Target, the HTH-type transcriptional regulator CymR from bacteria: MKLTTRARYALRAMLAISKMAEGNRLVSLGEVAERAHLPKRYLEQLAVSLKNASLLQSFSGRNGGYLPSRHSRDIKIRQIIEAAIGPISIVDCVSQPEICIQSAECAYRRMYALINRKINEAMDEFTLADLAAGTIEPIEPVGASWASGSCPARPVAPSP

Starting binder, a 90-residue minibinder: SNPYLEALYEEELMDILNMHVMLFGFTEGEKEMLANMVRAGKSADEIVAKVKALLPKDHKFSDADIREVVEHILHELEEHRKYLEAMANQ

Predicted starting complex, target first:
Amino acid sequence: MKLTTRARYALRAMLAISKMAEGNRLVSLGEVAERAHLPKRYLEQLAVSLKNASLLQSFSGRNGGYLPSRHSRDIKIRQIIEAAIGPISIVDCVSQPEICIQSAECAYRRMYALINRKINEAMDEFTLADLAAGTIEPIEPVGASWASGSCPARPVAPSP
Amino acid sequence: SNPYLEALYEEELMDILNMHVMLFGFTEGEKEMLANMVRAGKSADEIVAKVKALLPKDHKFSDADIREVVEHILHELEEHRKYLEAMANQ
């Protein structure tokens, strides 16, 4: 499973909107396009998906725009990803058990389903507010702890 | 050339072109045509002309809209290439 460009752009769009909508100010997609560095036409298409997932509200009219449907602390990162790319499934037999002739009793499918659940649980540990506040701590160890087999520090990559 | 880096570039190319497929309603064949133009290093102008030729005559996109999305993809792919090359040199 790979987080696609669509999922990454949906996260970037929601983050930009949540920051710009402080004080319940309606945000236009043109403003979001500038802040998030995304083509407005991509944002228009993403906004449909985010509205259908009840993550955005739109308000029509001359002074219309967008707001998050709820506070950023109540929006899980998983919800944004799934709005963009659908339910997360690490292998086809997790989402489509009929593919495996023994899916009801298949030990491999049960193991994959348990792994998939843990990934979903991990994503549910993060909110849009956590991302906005920069409170998500890096994985790199402090002092000697990472030297015991922890993942090495990663360079900061350019945002999509 | 490094085959691993080329595989990573290819994955990103096909992934980001899905944004064109979704936006413009392109087929997989049309996606592959655009991918070939990017692989060949075609200019933004050449790719914009191809997108315009592939779109239905009654499409709703301005020339500015089309150029913005094409330039975005080319920019993102170039930044991704720079990132991968920088990582490979460490």
């Amino acid at each position: 499973m790979k987080l696609t460009t669509r999922a990454r752009y949906a996260l970037r769009a929601m983050l930009a909107i949540s920051k710009m909508a402080e004080g319940n100010r309606l945000v236009s997609l043109g403003e979001v396009a500038e802040r998030a560095h995304l083509p407005k036409r991509y944002l228009e298409q993403l906004a449909v998906s985010l509205k259908n997932a009840s993550l955005l509200q739109s308000f029509s009219g001359r002074n219309g725009g967008y707001l998050p449907s709820r506070h950023s602390r109540d929006i899980k990162i998983r919800q944004i990803i799934e709005a963009a790319i659908g339910p997360i499934s690490i292998v086809d037999c997790v989402s489509q058990p009929e593919i495996c002739i023994q899916s009801a009793e298949c030990a491999y499918r049960r193991m994959y389903a348990l792994i998939n659940r843990k990934i979903n649980e991990a994503m549910d540990e993060f909110t849009l507010a956590d991302l906005a506040a920069g409170t998500i701590e890096p994985i790199e160890p402090v002092g000697a702890s990472w030297a015991s087999g922890s993942c090495p520090a990663r360079p900061v990559a350019p945002s999509p | 050339s490094n085959p691993y880096l080329e595989a990573l570039y290819e994955e990103e190319l096909m992934d980001i072109l899905n944004m064109h497929v979704m936006l413009f309603g392109f087929t997989e064949g049309e996606k592959e045509m655009l991918a070939n133009m990017v692989r060949a290093g075609k200019s933004a102008d050449e790719i914009v002309a191809k997108v315009k030729a592939l779109l239905p005559k009654d499409h709703k996109f301005s020339d500015a809209d089309i150029r913005e999305v094409v330039e975005h993809i080319l920019h993102e792919l170039e930044e991704h290439r720079k990132y991968l090359e920088a990582m490979a040199n460490q």

All structures and binding effects described here are inferred by computation, not observed in experiments.

## Trial 1: positions 23 and 83

The first trial combines p.Leu23Phe and p.Tyr83Thr on the starting design, which serves as the template, and predicted binding is sharply reduced. Binder Leu23, in helix 1, rests against the target's Arg41 and Tyr42, while Tyr83 in helix 4 has no consistent partner. The variant cannot be placed reliably on the target. A rigid phenyl ring may fit poorly where leucine sits, although the substitution at 83 could also contribute.

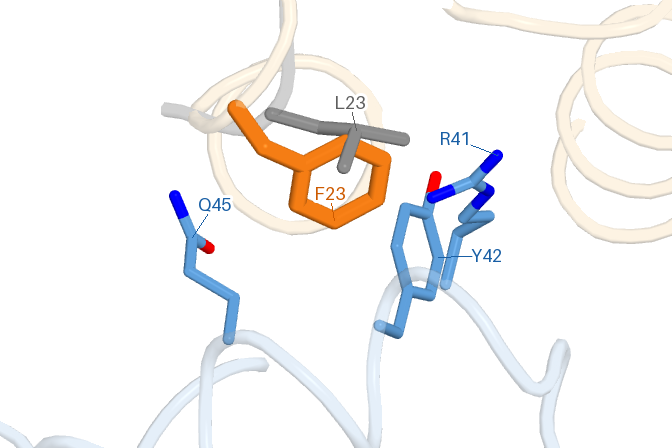
The p.Leu23Phe variant is laid onto the template's pose near target Arg41, Tyr42 and Gln45, with the old side chain gray, the new one orange and target residues blue. Each close-up shows one of several predicted models, with close polar atoms joined by dashes; some don't hold up in repeat predictions, and the text doesn't count them.

## Trial 2: positions 15, 65 and 72

With p.Asp15Glu, p.Asp65Glu and p.His72Phe, the design comes out behind in the prediction. Binder Asp15, in helix 1, packs against target Thr4 and Thr5, hydrogen-bonds to the backbone and side chain of Thr5, and forms a salt bridge with Arg8. Glutamate, one methylene longer, keeps only the Thr4 contact.

In helix 4, Glu65 preserves the salt bridge to target Arg41. Phe72 gives up histidine's hydrogen bond to target Tyr9 but adds packing against Leu38 and Tyr42. Elsewhere, binder Glu76 picks up target Tyr9 and Arg12, while binder Met19 leaves Thr5 and Lys60 loses its backbone hydrogen bond to Arg41. The disrupted network at 15 looks the likeliest cost.

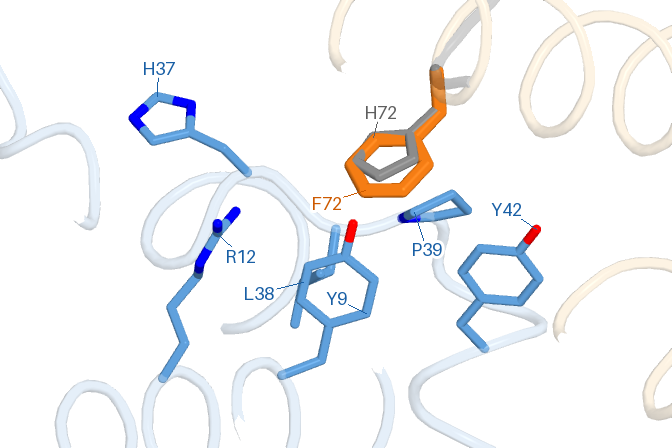
Substitution p.His72Phe is shown near target Tyr9, Leu38, Pro39 and Tyr42, with the old binder laid onto the new pose.

## Trial 3: positions 19 and 23

Pairing p.Met19Ala with p.Leu23Tyr is predicted to diminish binding greatly. These helix 1 neighbors form a nonpolar patch, with Met19 lying against target Thr5, Arg6 and Tyr42, and Leu23 against Arg41 and Tyr42. No dependable complex emerges for the variant. Alanine removes most of one side chain and tyrosine enlarges the other, so either could spoil the fit around target Tyr42.

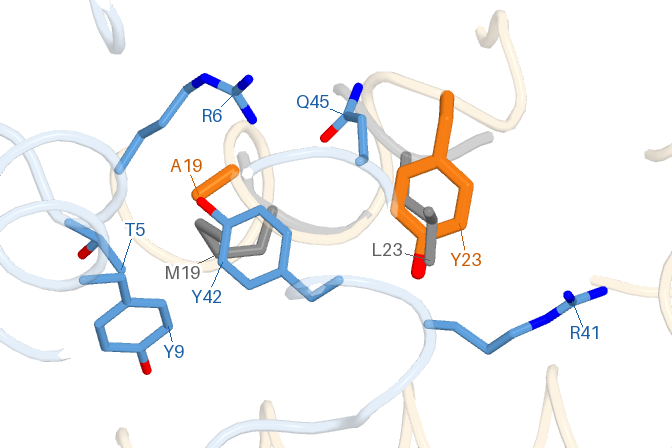
Substitutions p.Met19Ala and p.Leu23Tyr appear with target Thr5, Arg6, Arg41 and Tyr42.

## Trial 4: positions 15 and 61

After p.Asp15Thr and p.Phe61Asp, predicted binding is heavily reduced, and the binder's placement is uncertain. Threonine can hydrogen-bond, but it lacks the charge that pairs Asp15 with target Arg8. Binder Phe61, in a loop, lies against target Arg41. Aspartate suits arginine in charge, yet it cannot replace the broad surface of a ring, which may also support the binder's own fold.

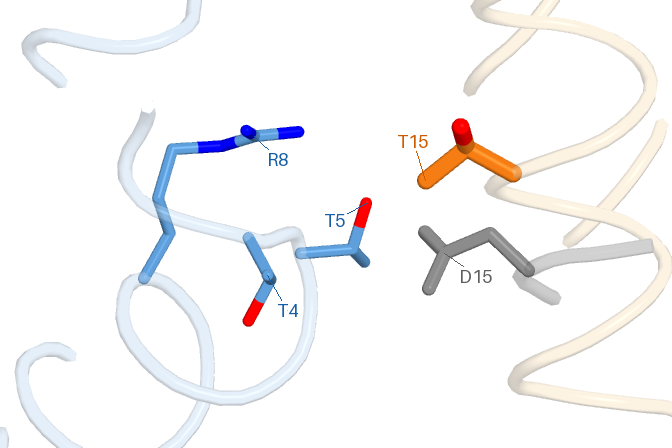
Substitution p.Asp15Thr is drawn beside target Thr4, Thr5 and Arg8.

## Trial 5: positions 12 and 15

The combination of p.Glu12Met and p.Asp15Gln comes out far behind in the prediction. In the template, these helix 1 acids both form salt bridges with target Arg8. Their replacements are neutral, and the model finds no convincing way to dock the variant. Leaving Arg8 without its acidic partners is a plausible cause, as is glutamine's extra length beside target Thr5.

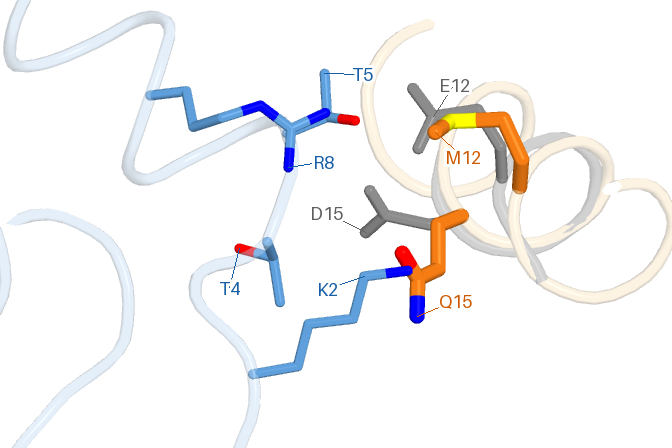
Substitutions p.Glu12Met and p.Asp15Gln are laid onto the template's pose near target Lys2, Thr4, Thr5 and Arg8.

## Trial 6: positions 16, 22 and 72

Together, p.Ile16Asn, p.Met22Glu and p.His72Phe are predicted to diminish binding severely. In helix 1, binder Ile16 only grazes target Thr5 and Tyr9, while Met22 leans on Arg6 and hydrogen-bonds through its backbone to Gln45. Binder His72 contacts target Tyr9 and Pro39. With no trustworthy structure for the variant, contacts cannot identify the cause. Asparagine is a poor helix former, which could matter in the middle of helix 1.

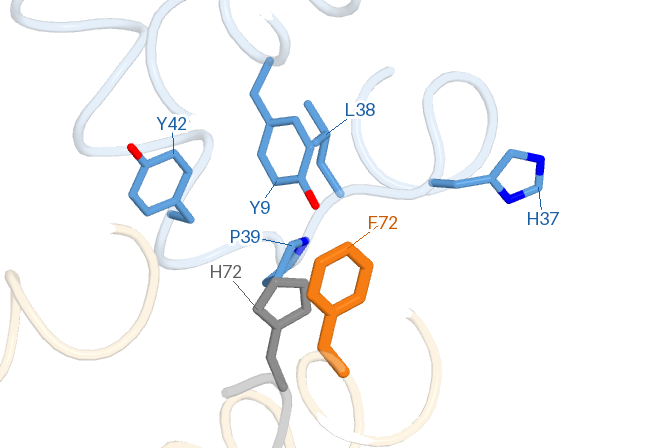
Substitution p.His72Phe is shown among target Tyr9, His37, Leu38, Pro39 and Tyr42.

## Trial 7: positions 15 and 16

For p.Asp15Leu with p.Ile16Met, predicted binding is greatly reduced, with no well-defined complex. Leucine is similar to aspartate in shape, but its side chain can neither hydrogen-bond to target Thr5 nor pair with Arg8. Methionine replaces a binder residue that hardly reaches the target, so the lost polar chemistry at 15 seems the stronger explanation.

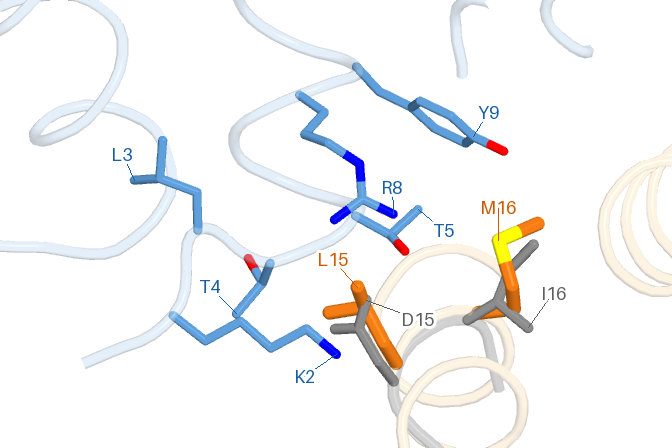
Substitutions p.Asp15Leu and p.Ile16Met are overlaid on the template's pose beside target Thr4, Thr5, Arg8 and Tyr9.

## Trial 8: position 15

On its own, p.Asp15Phe comes out far behind in the prediction, and the binder no longer docks convincingly. Here the loss belongs to a single position. Target Thr5 lies at the start of a helix, where exposed backbone NH groups typically welcome a small hydrogen-bond acceptor such as aspartate. A phenyl ring offers no such group and probably crowds the site.

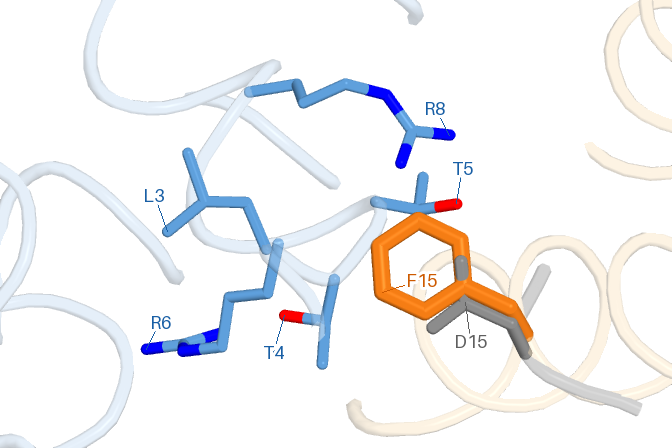
Substitution p.Asp15Phe is placed on the template's pose near target Thr4, Thr5, Arg6 and Arg8.

## Trial 9: positions 15 and 69

Introducing p.Asp15Arg and p.Val69Ala is predicted to diminish binding sharply. Arginine puts a long, positive side chain where Asp15 pairs with target Arg8, so repulsion is likely. In helix 4, alanine trims the binder valine that touches target Pro39 and Tyr42. The variant has no reliable docked structure to show how much each matters.

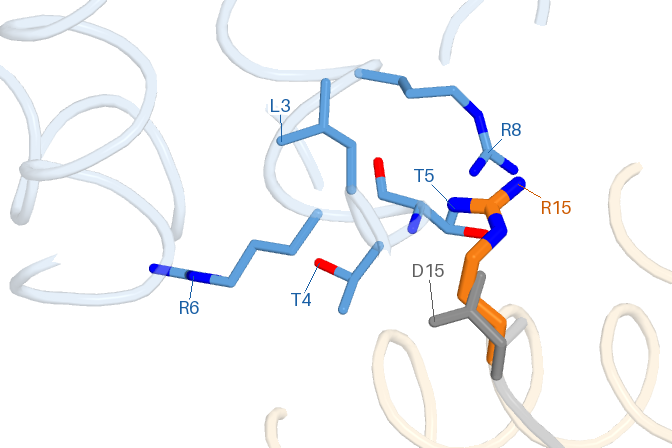
Substitution p.Asp15Arg is superimposed on the template's pose with target Thr4, Thr5, Arg6 and Arg8.

## Trial 10: positions 16 and 60

With p.Ile16Glu and p.Lys60Asp, predicted binding is improved. Where Ile16 only brushes the target, Glu16 hydrogen-bonds to target Tyr9. In the binder's loop, Lys60 holds target Arg41 through the backbone alone, and Asp60 keeps that hydrogen bond while adding a salt bridge. Exchanging a like charge for an opposite one makes sense beside arginine, although the trial does not separate the two substitutions.

Nearby, binder Met19 gains packing with target Tyr9, and His72 with Leu38. Binder Met22 trades its backbone hydrogen bond to target Gln45 for packing against it. Both substitutions enter the template.

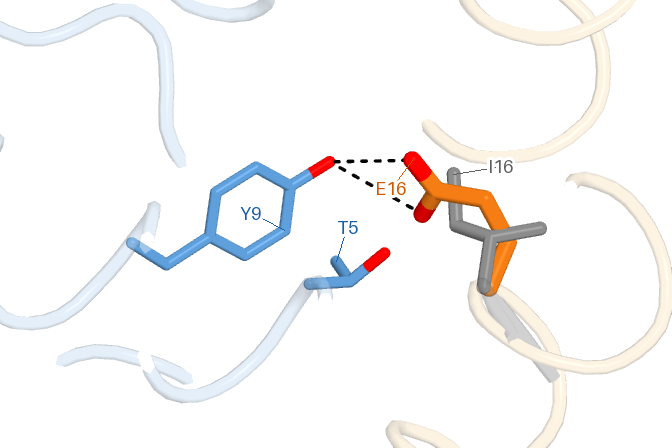
Substitution p.Ile16Glu is shown with target Thr5 and Tyr9, the old binder laid onto the new pose.

## Trial 11: positions 22, 62 and 65

The set p.Met22Glu, p.Ser62Thr and p.Asp65Glu is predicted to boost binding. Binder Glu22 packs against target Arg6 and Gln45 as methionine does, and adds a salt bridge to Arg6 and a backbone hydrogen bond to Gln45. Glu65 maintains the pairing with target Arg41, while loop position 62 has no lasting target contact as serine or threonine. Binder Met19 loses target Thr5, and Asp60 loses its backbone hydrogen bond to Arg41.

The new charge pair at 22 is the most visible gain, though it is not tested alone, and the same substitution accompanies a large loss in trial 6. All three carry forward into the template.

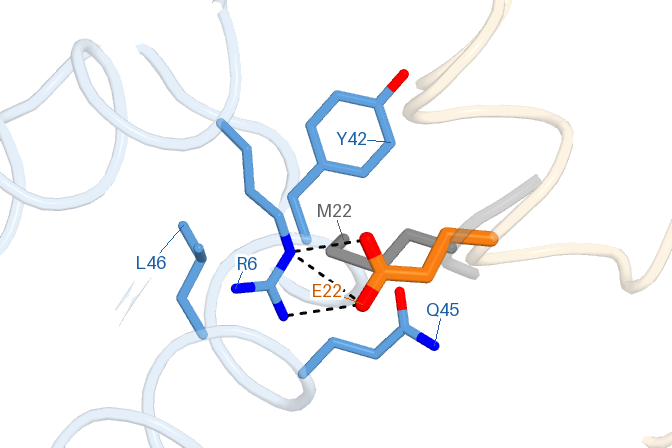
Substitution p.Met22Glu is drawn near target Arg6, Tyr42, Gln45 and Leu46.

## Trial 12: positions 15 and 65

Making p.Asp15Asn and p.Glu65Gln leaves the design far behind in the prediction. In this template, binder Asp15 still grips target Thr4 and Thr5 but takes Lys2 as its salt-bridge partner, and Glu65 pairs with Arg41. The amides preserve shape while removing charge. Since the variant has no credible docking arrangement, shape alone appears insufficient at one or both sites.

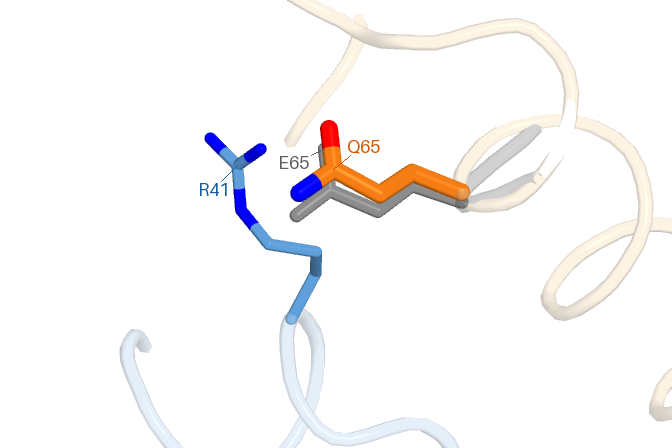
Substitution p.Glu65Gln is laid onto the template's pose next to target Arg41.

## Trial 13: positions 15, 22 and 65

Predicted binding is strongly reduced by p.Asp15Asn, p.Glu22Gln and p.Glu65Leu together. They neutralize the binder's partners for target Lys2, Arg6 and Arg41, respectively, and the complex becomes ill-defined. Lost charge attraction is a reasonable inference, but p.Asp15Asn is shared with trial 12 and could account for both results.

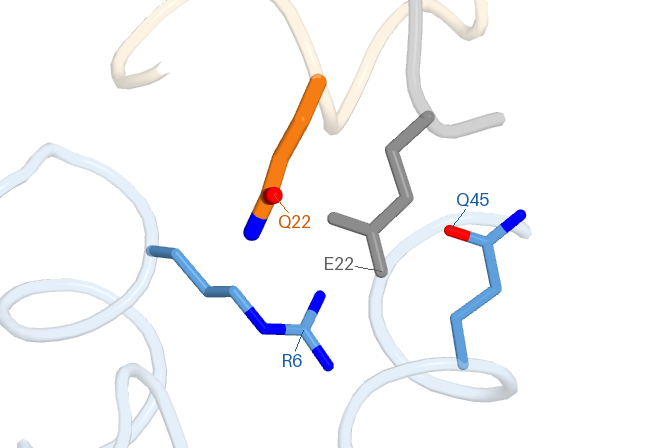
Substitution p.Glu22Gln appears beside target Arg6 and Gln45.

## Trial 14: positions 19, 60 and 76

The variant carrying p.Met19Glu, p.Asp60Gln and p.Glu76Val comes out a long way behind in the prediction and cannot be positioned with confidence. Binder Met19 nestles against target Arg6, Tyr9 and Tyr42, where a carboxylate may be costly to bury despite the nearby arginine. Gln60 cannot form aspartate's salt bridge with target Arg41. Val76 removes a helix 4 acid from the fringe of target Tyr9 and Arg12. Any of these could contribute.

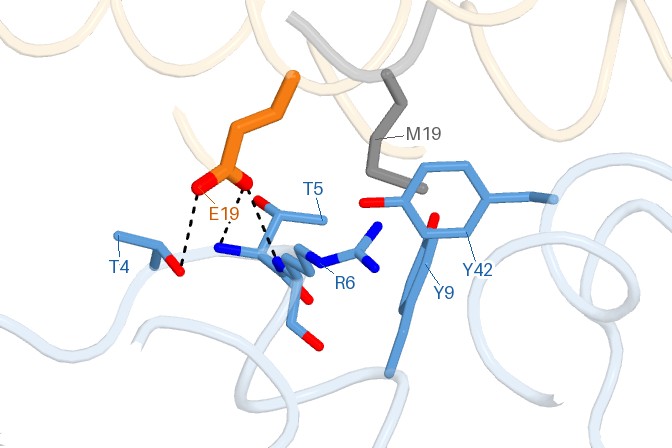
Substitution p.Met19Glu is shown with target Thr5, Arg6, Tyr9 and Tyr42.

## Trial 15: position 72

Made alone, p.His72Phe is predicted to boost binding. The binder loses histidine's hydrogen bond to target Tyr9, but phenylalanine keeps the packing against Tyr9, Leu38 and Pro39 and extends it to His37. This largely nonpolar patch seems to suit a hydrophobic ring, and with Glu16 in the template, target Tyr9 has another hydrogen-bond partner.

The surrounding contacts adjust. Binder Asp15 adds a backbone hydrogen bond to target Thr5, Glu16 packs against Thr5, and Met19 moves from Arg6 to Pro39. Binder Glu22 and Val69 stop packing against target Gln45 and Tyr42, respectively. The losses in trials 2 and 6 therefore probably reflect the accompanying substitutions or the earlier template. Phe72 is retained.

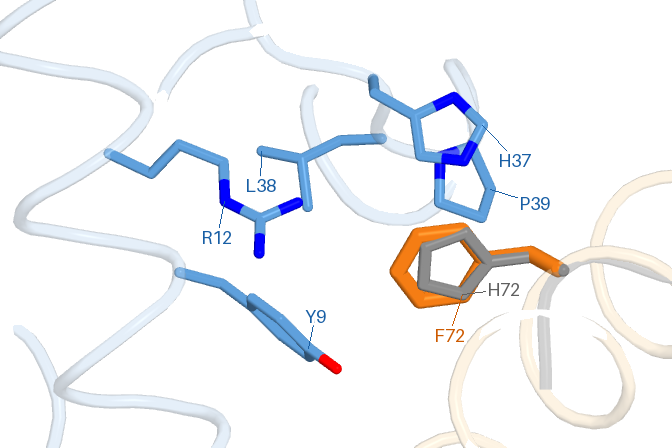
Substitution p.His72Phe is drawn with target Tyr9, His37, Leu38 and Pro39, the old binder laid onto the new pose.

## Trial 16: positions 68, 76 and 83

Combining p.Glu68Lys, p.Glu76Gln and p.Tyr83Lys, all in helix 4, is predicted to diminish binding drastically. Binder Glu68 rests on target Pro39, Glu76 now forms salt bridges with target Arg12 and Arg154, and Tyr83 has no regular contact. The variant yields no reliable complex. All three substitutions make the binder more positive, which probably works against it on this arginine-rich surface.

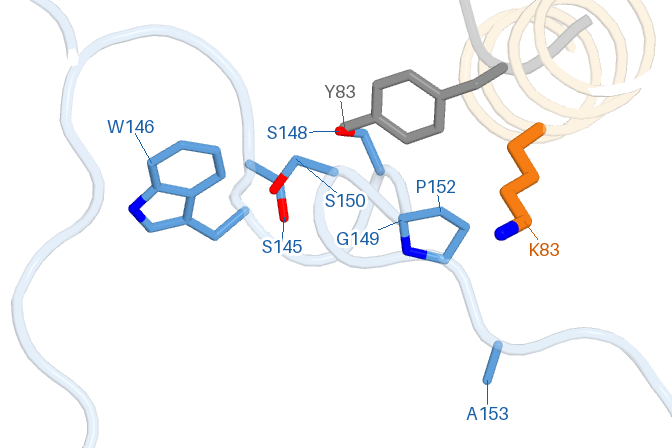
Substitution p.Tyr83Lys is shown with target residues including Trp146, Ser148, Ser150 and Pro152.

## Trial 17: positions 12, 83 and 87

With p.Glu12Asp, p.Tyr83Thr and p.Met87Leu, predicted binding is greatly reduced, and the binder shifts on the target. Binder Glu12 bridges target Lys2 and Arg8, whereas the shorter aspartate reaches only Lys2. Binder Asp15 loses a hydrogen bond to target Thr5, Glu22 loses one to Tyr42, and Met19 slides from Pro39 back to Arg6. Reach at 12 thus seems to matter. Positions 83 and 87 make no stable target contact before or after, so contacts cannot explain any part they play.

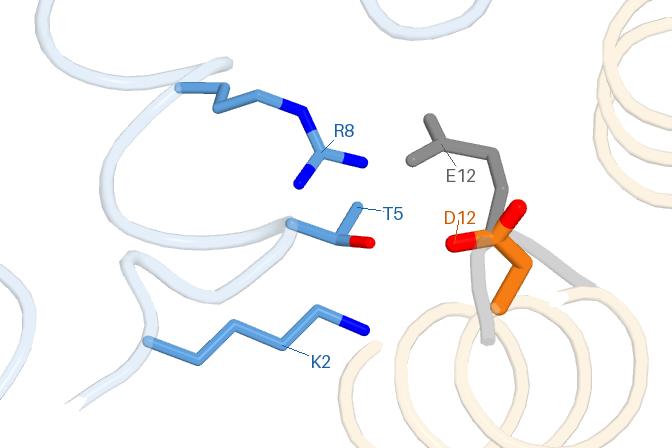
Substitution p.Glu12Asp is drawn near target Lys2, Thr5 and Arg8.

## Trial 18: positions 12, 23 and 61

The trio p.Glu12Trp, p.Leu23Trp and p.Phe61Asp comes out far behind in the prediction, without a dependable binding position. Trp12 cannot supply the salt bridges to target Lys2 and Arg8. Trp23 puts a much larger side chain against target Arg41 and Tyr42, and Asp61 removes the ring that lies against Arg41. Each position has already featured in a large loss, always alongside other substitutions.

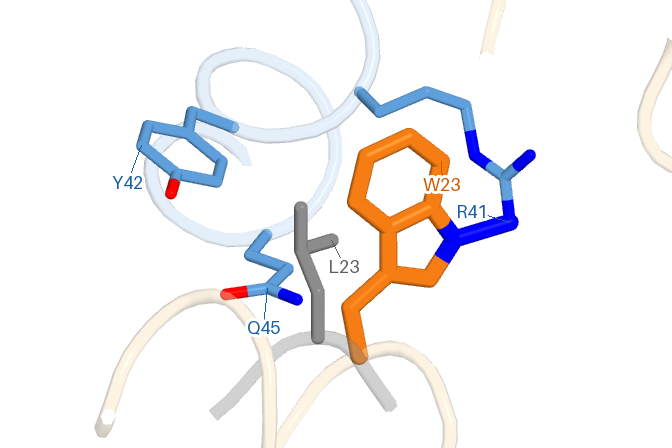
Substitution p.Leu23Trp appears with target Arg41, Tyr42 and Gln45.

## The resulting design

The best design overall is the template from trial 15, carrying p.Ile16Glu, p.Met22Glu, p.Lys60Asp, p.Ser62Thr, p.Asp65Glu and p.His72Phe. It comes out far ahead of the starting design in the prediction, with a confidently modelled interface.

Final binder: SNPYLEALYEEELMDELNMHVELFGFTEGEKEMLANMVRAGKSADEIVAKVKALLPKDHDFTDAEIREVVEFILHELEEHRKYLEAMANQ

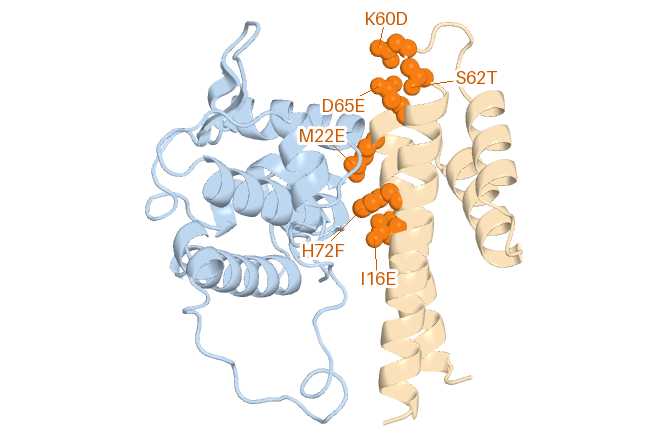
The whole final complex shows the target in pale blue and the binder in pale orange, with side chains that differ from the start as orange spheres.

## What CymR wants from a binder

The predictions favor well-placed acids around a nonpolar center. Binder Asp15 appears to anchor the interface at target Thr4 and Thr5, and every variant replacing it falls behind, even with glutamate or asparagine. The other favored acids are Glu12 for target Lys2 and Arg8, Glu16 for Tyr9, Glu22 for Arg6, Asp60 and Glu65 for Arg41, and Glu76 for Arg12 and Arg154.

Between them, the predictions favor flexible Met19 against target Tyr9, Pro39 and Tyr42, and medium-sized Leu23 against Arg41 and Tyr42. Binder Phe61 covers target Arg41, Val69 meets Pro39, and Phe72 lies against Tyr9 and the stretch from His37 to Pro39.

They disfavor neutralizing the acids, adding positive charge, shortening Glu12, shrinking or charging Met19, putting aromatics at 23 and replacing Phe61 with aspartate. Only p.Asp15Phe and p.His72Phe are tested singly, so the remaining preferences are inferred from combined substitutions and modelled contacts.